Biochemist: The target is HPr from a Clostridiales bacterium, a phosphocarrier protein involved in sugar uptake.

Its sequence is: MIKRKVTLGGTVPFTAQRAQQLVALANTFSANILLQDRRGSFNGKSLLGVLSLGKLTGLEVTLIAEGMDEEAAVDALTASLESENEPSLT

The starting minibinder, 91 residues long, is: SEYEEFREAFEEAYDRDEAEAVKVIIEFLEENGVGDDEELKELLEIAEKFLEVVEHLEGDEKWREIIKKDLKEFFEKVIKVLKKKEKKKKQ

Predicted starting complex, target first:
Amino acid sequence: MIKRKVTLGGTVPFTAQRAQQLVALANTFSANILLQDRRGSFNGKSLLGVLSLGKLTGLEVTLIAEGMDEEAAVDALTASLESENEPSLT
Amino acid sequence: SEYEEFREAFEEAYDRDEAEAVKVIIEFLEENGVGDDEELKELLEIAEKFLEVVEHLEGDEKWREIIKKDLKEFFEKVIKVLKKKEKKKKQ
């Protein structure tokens, strides 16, 4: 299990497109993914969970990954969560 | 009860059309106290964003299972929050 504090980058709540991209990324990993702060805990593989970030949480959340690929998941999701709002990458 | 009717409407839509199921939740939130309550306003805004996602992903089998799971969890969360607010009783 790896825990990493991340600061949500860009505009929150996330756009539908960014939320979709984050969830797609999270679902490429087998690890369980949670994002939480003192106000709530949200599933990182959930569209609604990711859409809740910054709205039902503050801008600083703890990213928690647990599984065989937990390190890769935390690295990838941290980069994605902390990036500026760049939903139109293509 | 009002919650039983909400659950029945949600489950009928859930089996048929995920976007309609989100709309059932939105309508129930709008009817049941969005006005003064910041938590319910935030849930409504999130539901509206979720509807946008569901409509864009309509027909994609890979996303259907994620959407269905999310819908079920969100429906239960909405009920839990509304019941919590109802315990204040006679606001």

Where does it sit?

Structural biologist: Binder helices 3 and 4 cover a largely helical patch of the target, with hydrophobic L47, L48 and L51 bordered by polar Q20, S46 and K55. All structures and binding outcomes here are computed predictions, not measurements.

Biochemist: Take that design as the template, meaning the best so far. What happens with E45Y in helix 3 plus D70R in helix 4?

Structural biologist: This mutant is a far poorer predicted binder. In the template, E45 forms a salt bridge with target K55, while D70 hydrogen-bonds to target S46 and the backbone of L47 and L48. The mutant cannot be placed reliably. Arginine probably suits that backbone badly, but either change could be responsible.

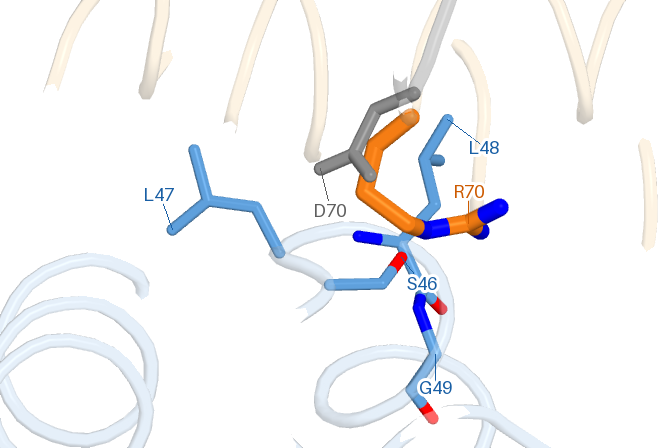
D70R laid onto the template's pose beside target S46, L47, L48 and G49, with the old side chain gray, the new one orange and target residues blue. In every panel, a dashed line is a polar contact in that particular model; the text counts only contacts that most of the models share.

Biochemist: What about I66M, in helix 4?

Structural biologist: Predicted binding is about the same, so the template stays. Isoleucine touches target L47, and methionine also reaches V23 and S46. Losses elsewhere, including the hydrogen bond from binder D70 to target S46, may offset that.

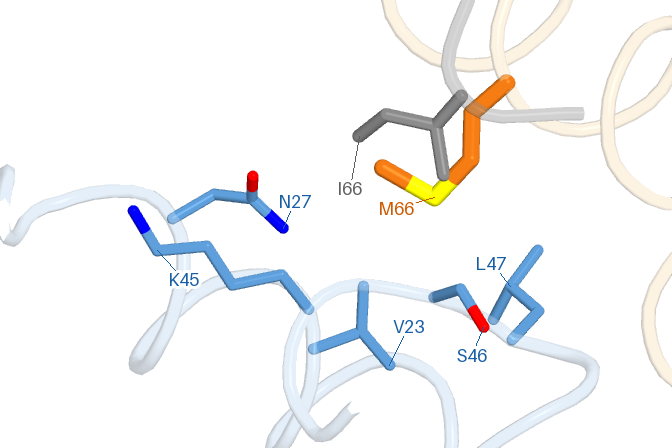
I66M beside target V23, N27, K45, S46 and L47.

Biochemist: And E45D with I46M, both in helix 3?

Structural biologist: Together they give a poorer predicted binder. The shorter aspartate loses the salt bridge and only grazes target K55. Methionine trades isoleucine's packing against target S52, K55 and L56 for L48. Both loosen the same edge, so their effects cannot be separated.

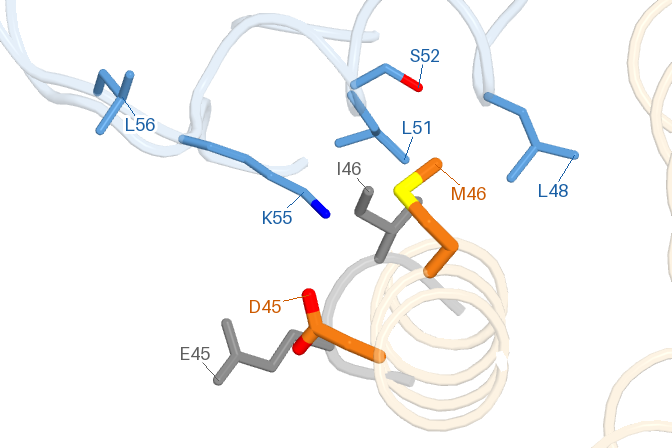
I46M and E45D with target L48, L51, S52, K55 and L56.

Biochemist: How does D70W fare alone?

Structural biologist: It is a much poorer predicted binder, with no dependable pose. Target L47 and L48 begin a helix, where exposed backbone NH groups favor an oxygen partner. Tryptophan removes aspartate's acceptors and probably crowds the spot.

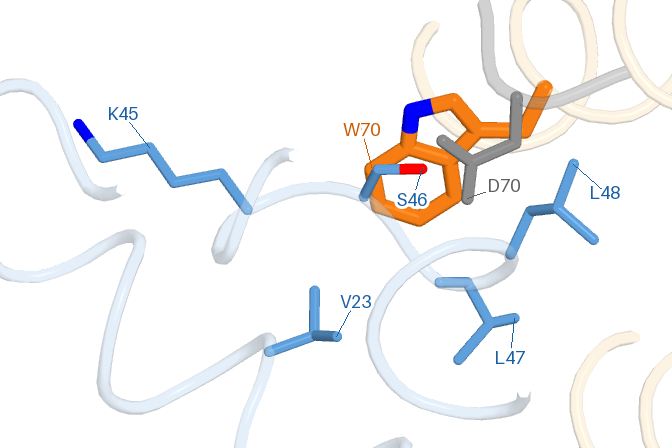
D70W near target V23, K45, S46, L47 and L48.

Biochemist: And D70Q?

Structural biologist: That mutant is also a far poorer predicted binder, and its placement is uncertain. Glutamine can accept hydrogen bonds, but it is neutral and longer than aspartate, so it may fail to reproduce those contacts.

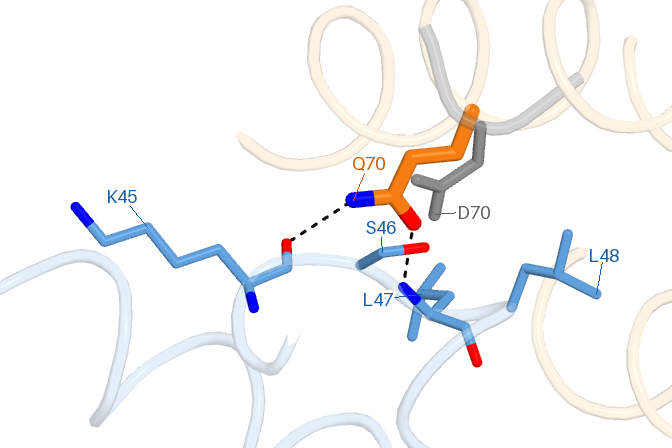
D70Q beside target K45, S46, L47 and L48.

Biochemist: What does K77M do, further along helix 4?

Structural biologist: It makes a comparable predicted binder and is not kept. Neither lysine nor methionine touches the target consistently here, so the added hydrophobicity seems to go unused.

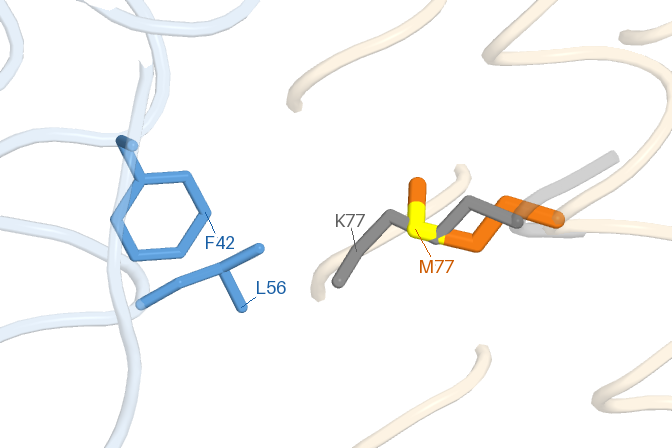
K77M with the target's F42 and L56.

Biochemist: Suppose E45D is paired with D70S.

Structural biologist: The result is a better predicted binder, which becomes the template. D45 gives up the salt bridge to target K55. Serine makes fewer contacts than aspartate, but keeps the hydrogen bond to target L47's backbone and rests against that residue. Binder K49 gains a hydrogen bond to target F14's backbone, and binder I46 reaches target L51, though some packing elsewhere goes. A small hydroxyl side chain may let the helices settle differently, but this pair alone cannot assign credit.

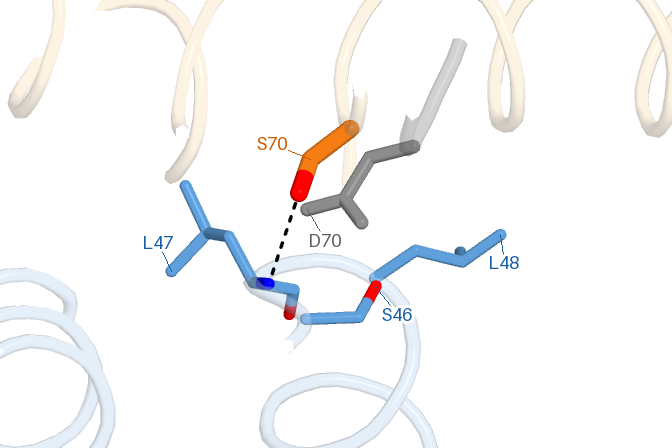
D70S beside target S46, L47 and L48.

Biochemist: What about A21G, in helix 2?

Structural biologist: Predicted binding is essentially unchanged, and alanine stays. Neither residue makes lasting contact with the target.

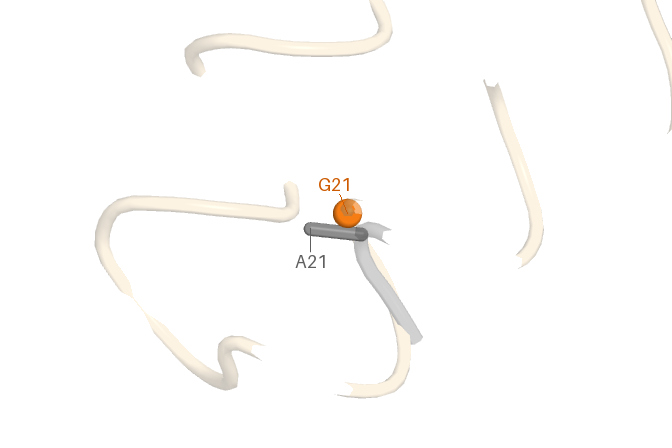
A21G, with no target residue close enough to draw.

Biochemist: What if S70D restores the aspartate?

Structural biologist: Then it is a poorer predicted binder. Aspartate regains hydrogen bonds to target S46 and the L48 backbone, but binder F50, I66 and I67 lose contact with target L48, N27 and L47, respectively. Since D45 remains, this isolates serine's advantage, which may lie in the packing it allows nearby.

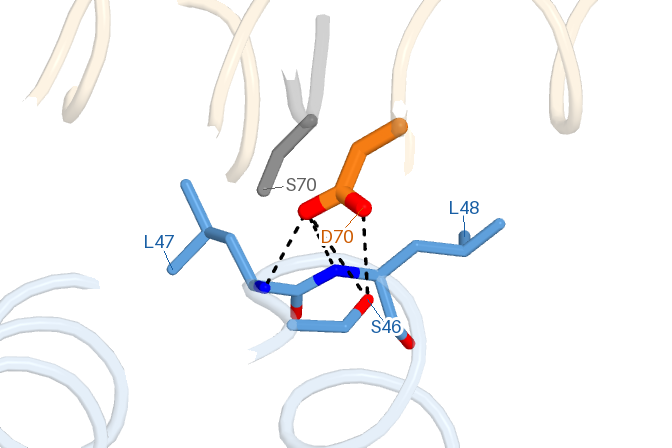
S70D with target S46, L47 and L48.

Biochemist: How about E18A, in helix 2?

Structural biologist: A poorer predicted binder results. Neither side chain engages the target. Binder F50 and I67 lose packing against target L48 and L47, but the contacts do not explain how this change causes that.

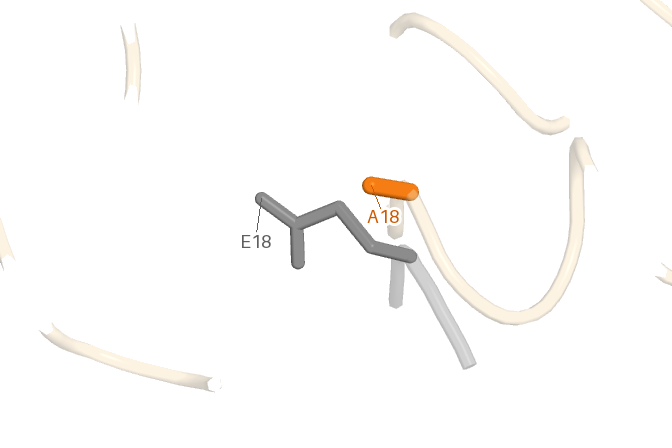
E18A, with no target residue near enough to show.

Biochemist: And E42F, in helix 3?

Structural biologist: This mutant is a better predicted binder and the new template, carrying E45D and D70S along. Glutamate's salt bridge to target R39 gives way to a ring lying against target S52, K55 and L56. Covering the leucine and the lysine's carbon chain plausibly outweighs an exposed charge pair. Binder S70 also gains a hydrogen bond to target L48's backbone.

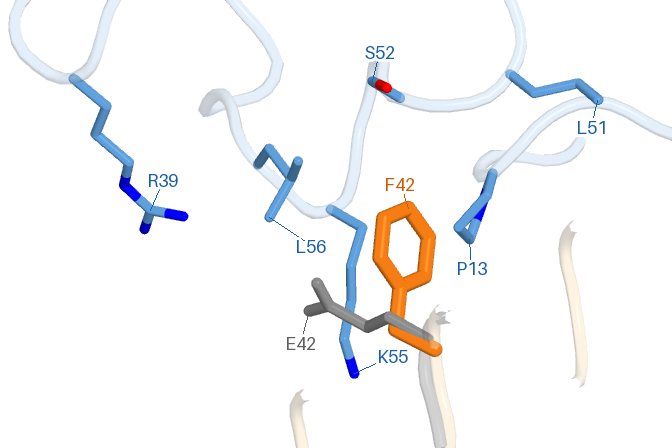
E42F among target P13, R39, L51, S52, K55 and L56.

Biochemist: What does K49V do in the same helix?

Structural biologist: It yields a poorer predicted binder. Valine preserves the packing against target A16 and L51, but has no side-chain donor for target F14's backbone. Losing that hydrogen bond is the likely cost.

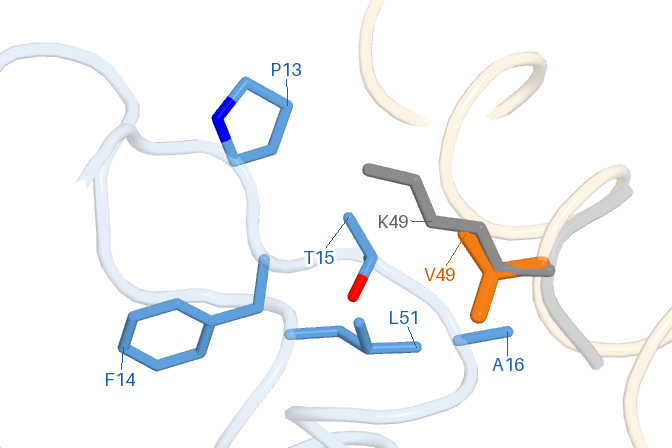
K49V with target P13, F14, T15, A16 and L51.

Biochemist: How does E18A fare on this template?

Structural biologist: Here it is a far poorer predicted binder. Position 18 still lacks a steady target partner, yet binder I46 and I67 lose some packing, and S70 loses its bond to target L48. The effect appears indirect, and its cause is unclear.

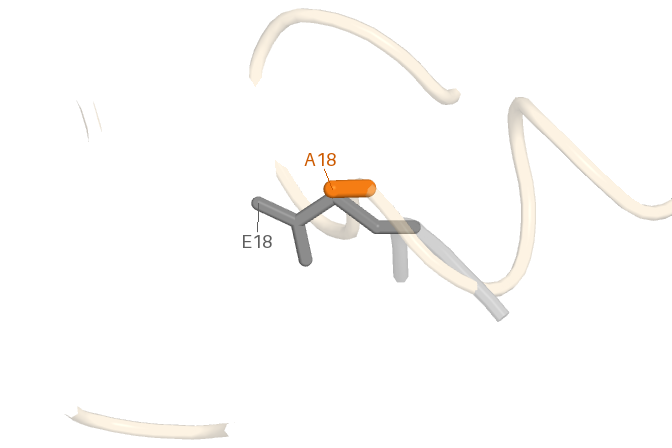
E18A, with no target residue within drawing range.

Biochemist: And I66M on this template?

Structural biologist: It now makes a much poorer predicted binder. Methionine keeps isoleucine's contact with target N27 and adds V23, but binder S70 loses its hydrogen bond to target L48, which may matter more. A change tolerated in one background can be costly in another.

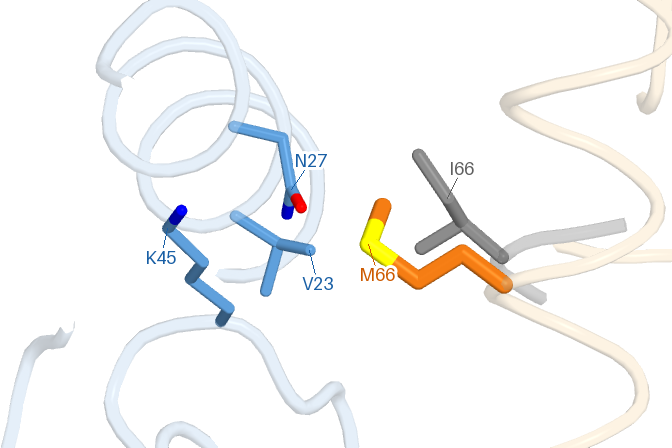
I66M near target V23, N27 and K45.

Biochemist: What about S70A with E73D, both in helix 4?

Structural biologist: The double mutant is a poorer predicted binder. Alanine lacks the hydroxyl that bonds to target S46 and the L47 and L48 backbone. Shortening binder E73 removes its own bond to S46, and neighboring packing thins. Either change could account for the decline.

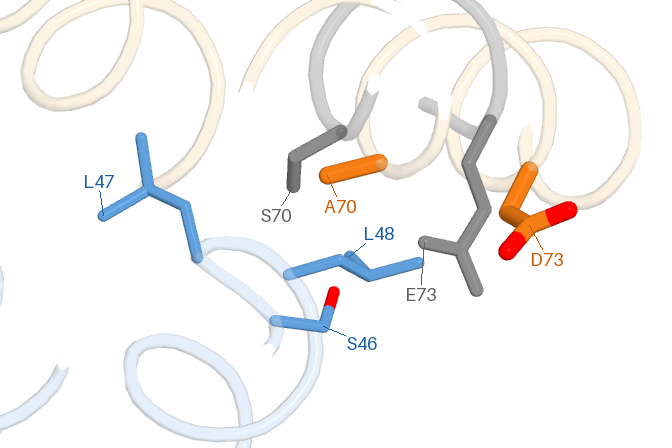
S70A and E73D beside target S46, L47 and L48.

Biochemist: What comes of V53I, in helix 3?

Structural biologist: It gives a far poorer predicted binder. Isoleucine adds target A16 to valine's contacts with Q20 and L47, but binder S70 loses its bonds to target S46 and L48. The extra methyl group may wedge the surfaces apart.

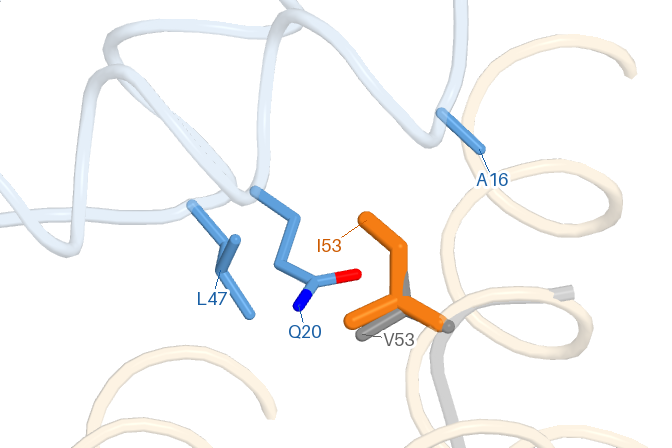
V53I with target A16, Q20 and L47.

Biochemist: And V53I together with K69R, in helix 4?

Structural biologist: That is a poorer predicted binder than the template. Isoleucine again reaches target A16, and the same S70 bonds disappear. The drop is smaller than with V53I alone, but neither lysine nor arginine at binder position 69 steadily touches the target, leaving the difference unexplained.

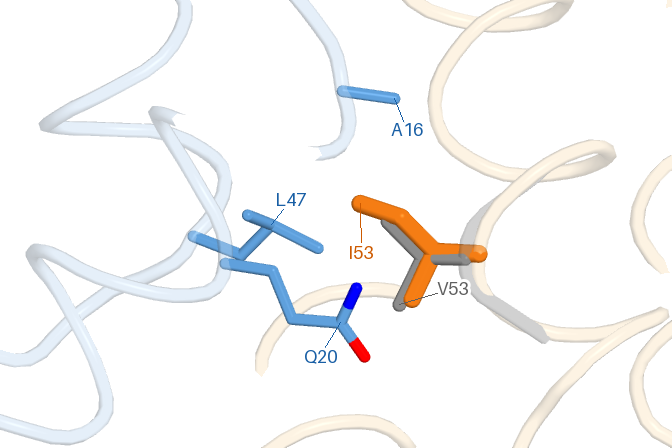
V53I in the double mutant, beside target A16, Q20 and L47.

Biochemist: What does S70D do with binder F42 present?

Structural biologist: The mutant is a much poorer predicted binder. Aspartate matches serine's hydrogen-bond partners, yet binder F50 leaves target L51, I67 leaves target L47, and E73 loses its bond to target S46. Its greater size, or its charge near E73, may unsettle these neighbors.

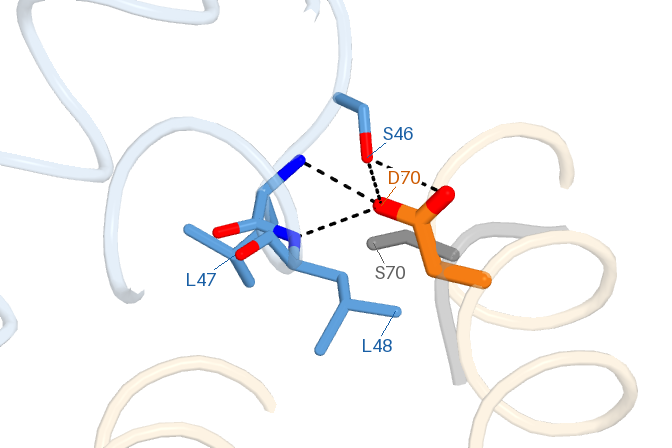
S70D next to target S46, L47 and L48.

Biochemist: And H56K, in helix 3?

Structural biologist: It is a far poorer predicted binder. Histidine has no steady target contact, whereas lysine hydrogen-bonds to target Q20. However, binder K49, F50 and I67 lose packing against target A16, L48 and L47, respectively. A new bond at the rim seemingly cannot repay that.

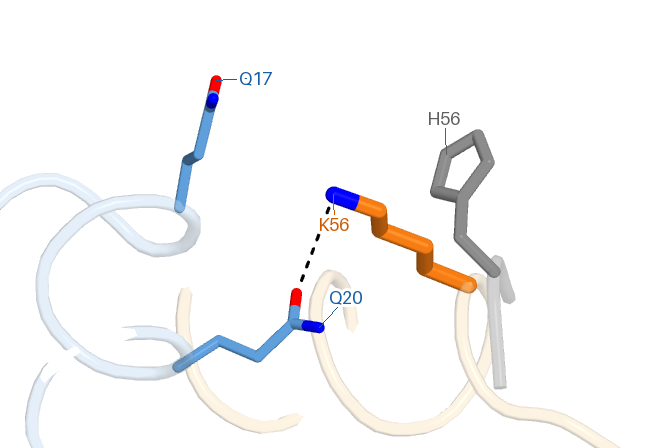
H56K with target Q17 and Q20.

Biochemist: Which design is best overall?

Structural biologist: The template carrying E42F, E45D and D70S, a far better predicted binder than the start, with a confidently modelled interface.

Its sequence is: SEYEEFREAFEEAYDRDEAEAVKVIIEFLEENGVGDDEELKFLLDIAEKFLEVVEHLEGDEKWREIIKKSLKEFFEKVIKVLKKKEKKKKQ

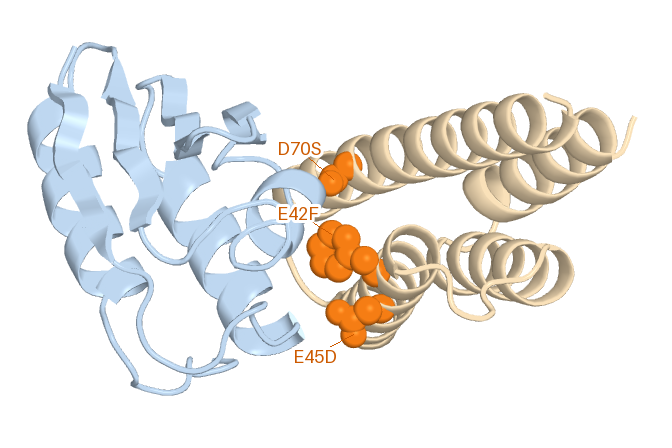
The final complex, with the target pale blue, the binder pale orange and the side chains changed by E42F, E45D and D70S as orange spheres.

Biochemist: So what does this target want from a binder?

Structural biologist: The predictions favor hydrophobic cover for target L47, L48 and L51, supplied by binder I46, F50, V53, I67 and F74. Aromatic residues flank it, with binder F42 against target S52, K55 and L56, and binder W63 against target Q20, V23 and A24. They also favor well-placed hydrogen bonds: a small serine at binder position 70 for target S46 and the adjoining backbone, E73 beside it, and a long donor, K49, for target F14. The starting salt bridge to target K55 appears dispensable.

They disfavor bulk or charge at binder position 70, isoleucine at 53, lysine at 56 and, in this final setting, methionine at 66. Keeping binder E18 is favored too, although it lies outside the interface. Above all, they suggest avoiding added contacts that disturb the serine's hydrogen bonds or the packing over the target's leucines.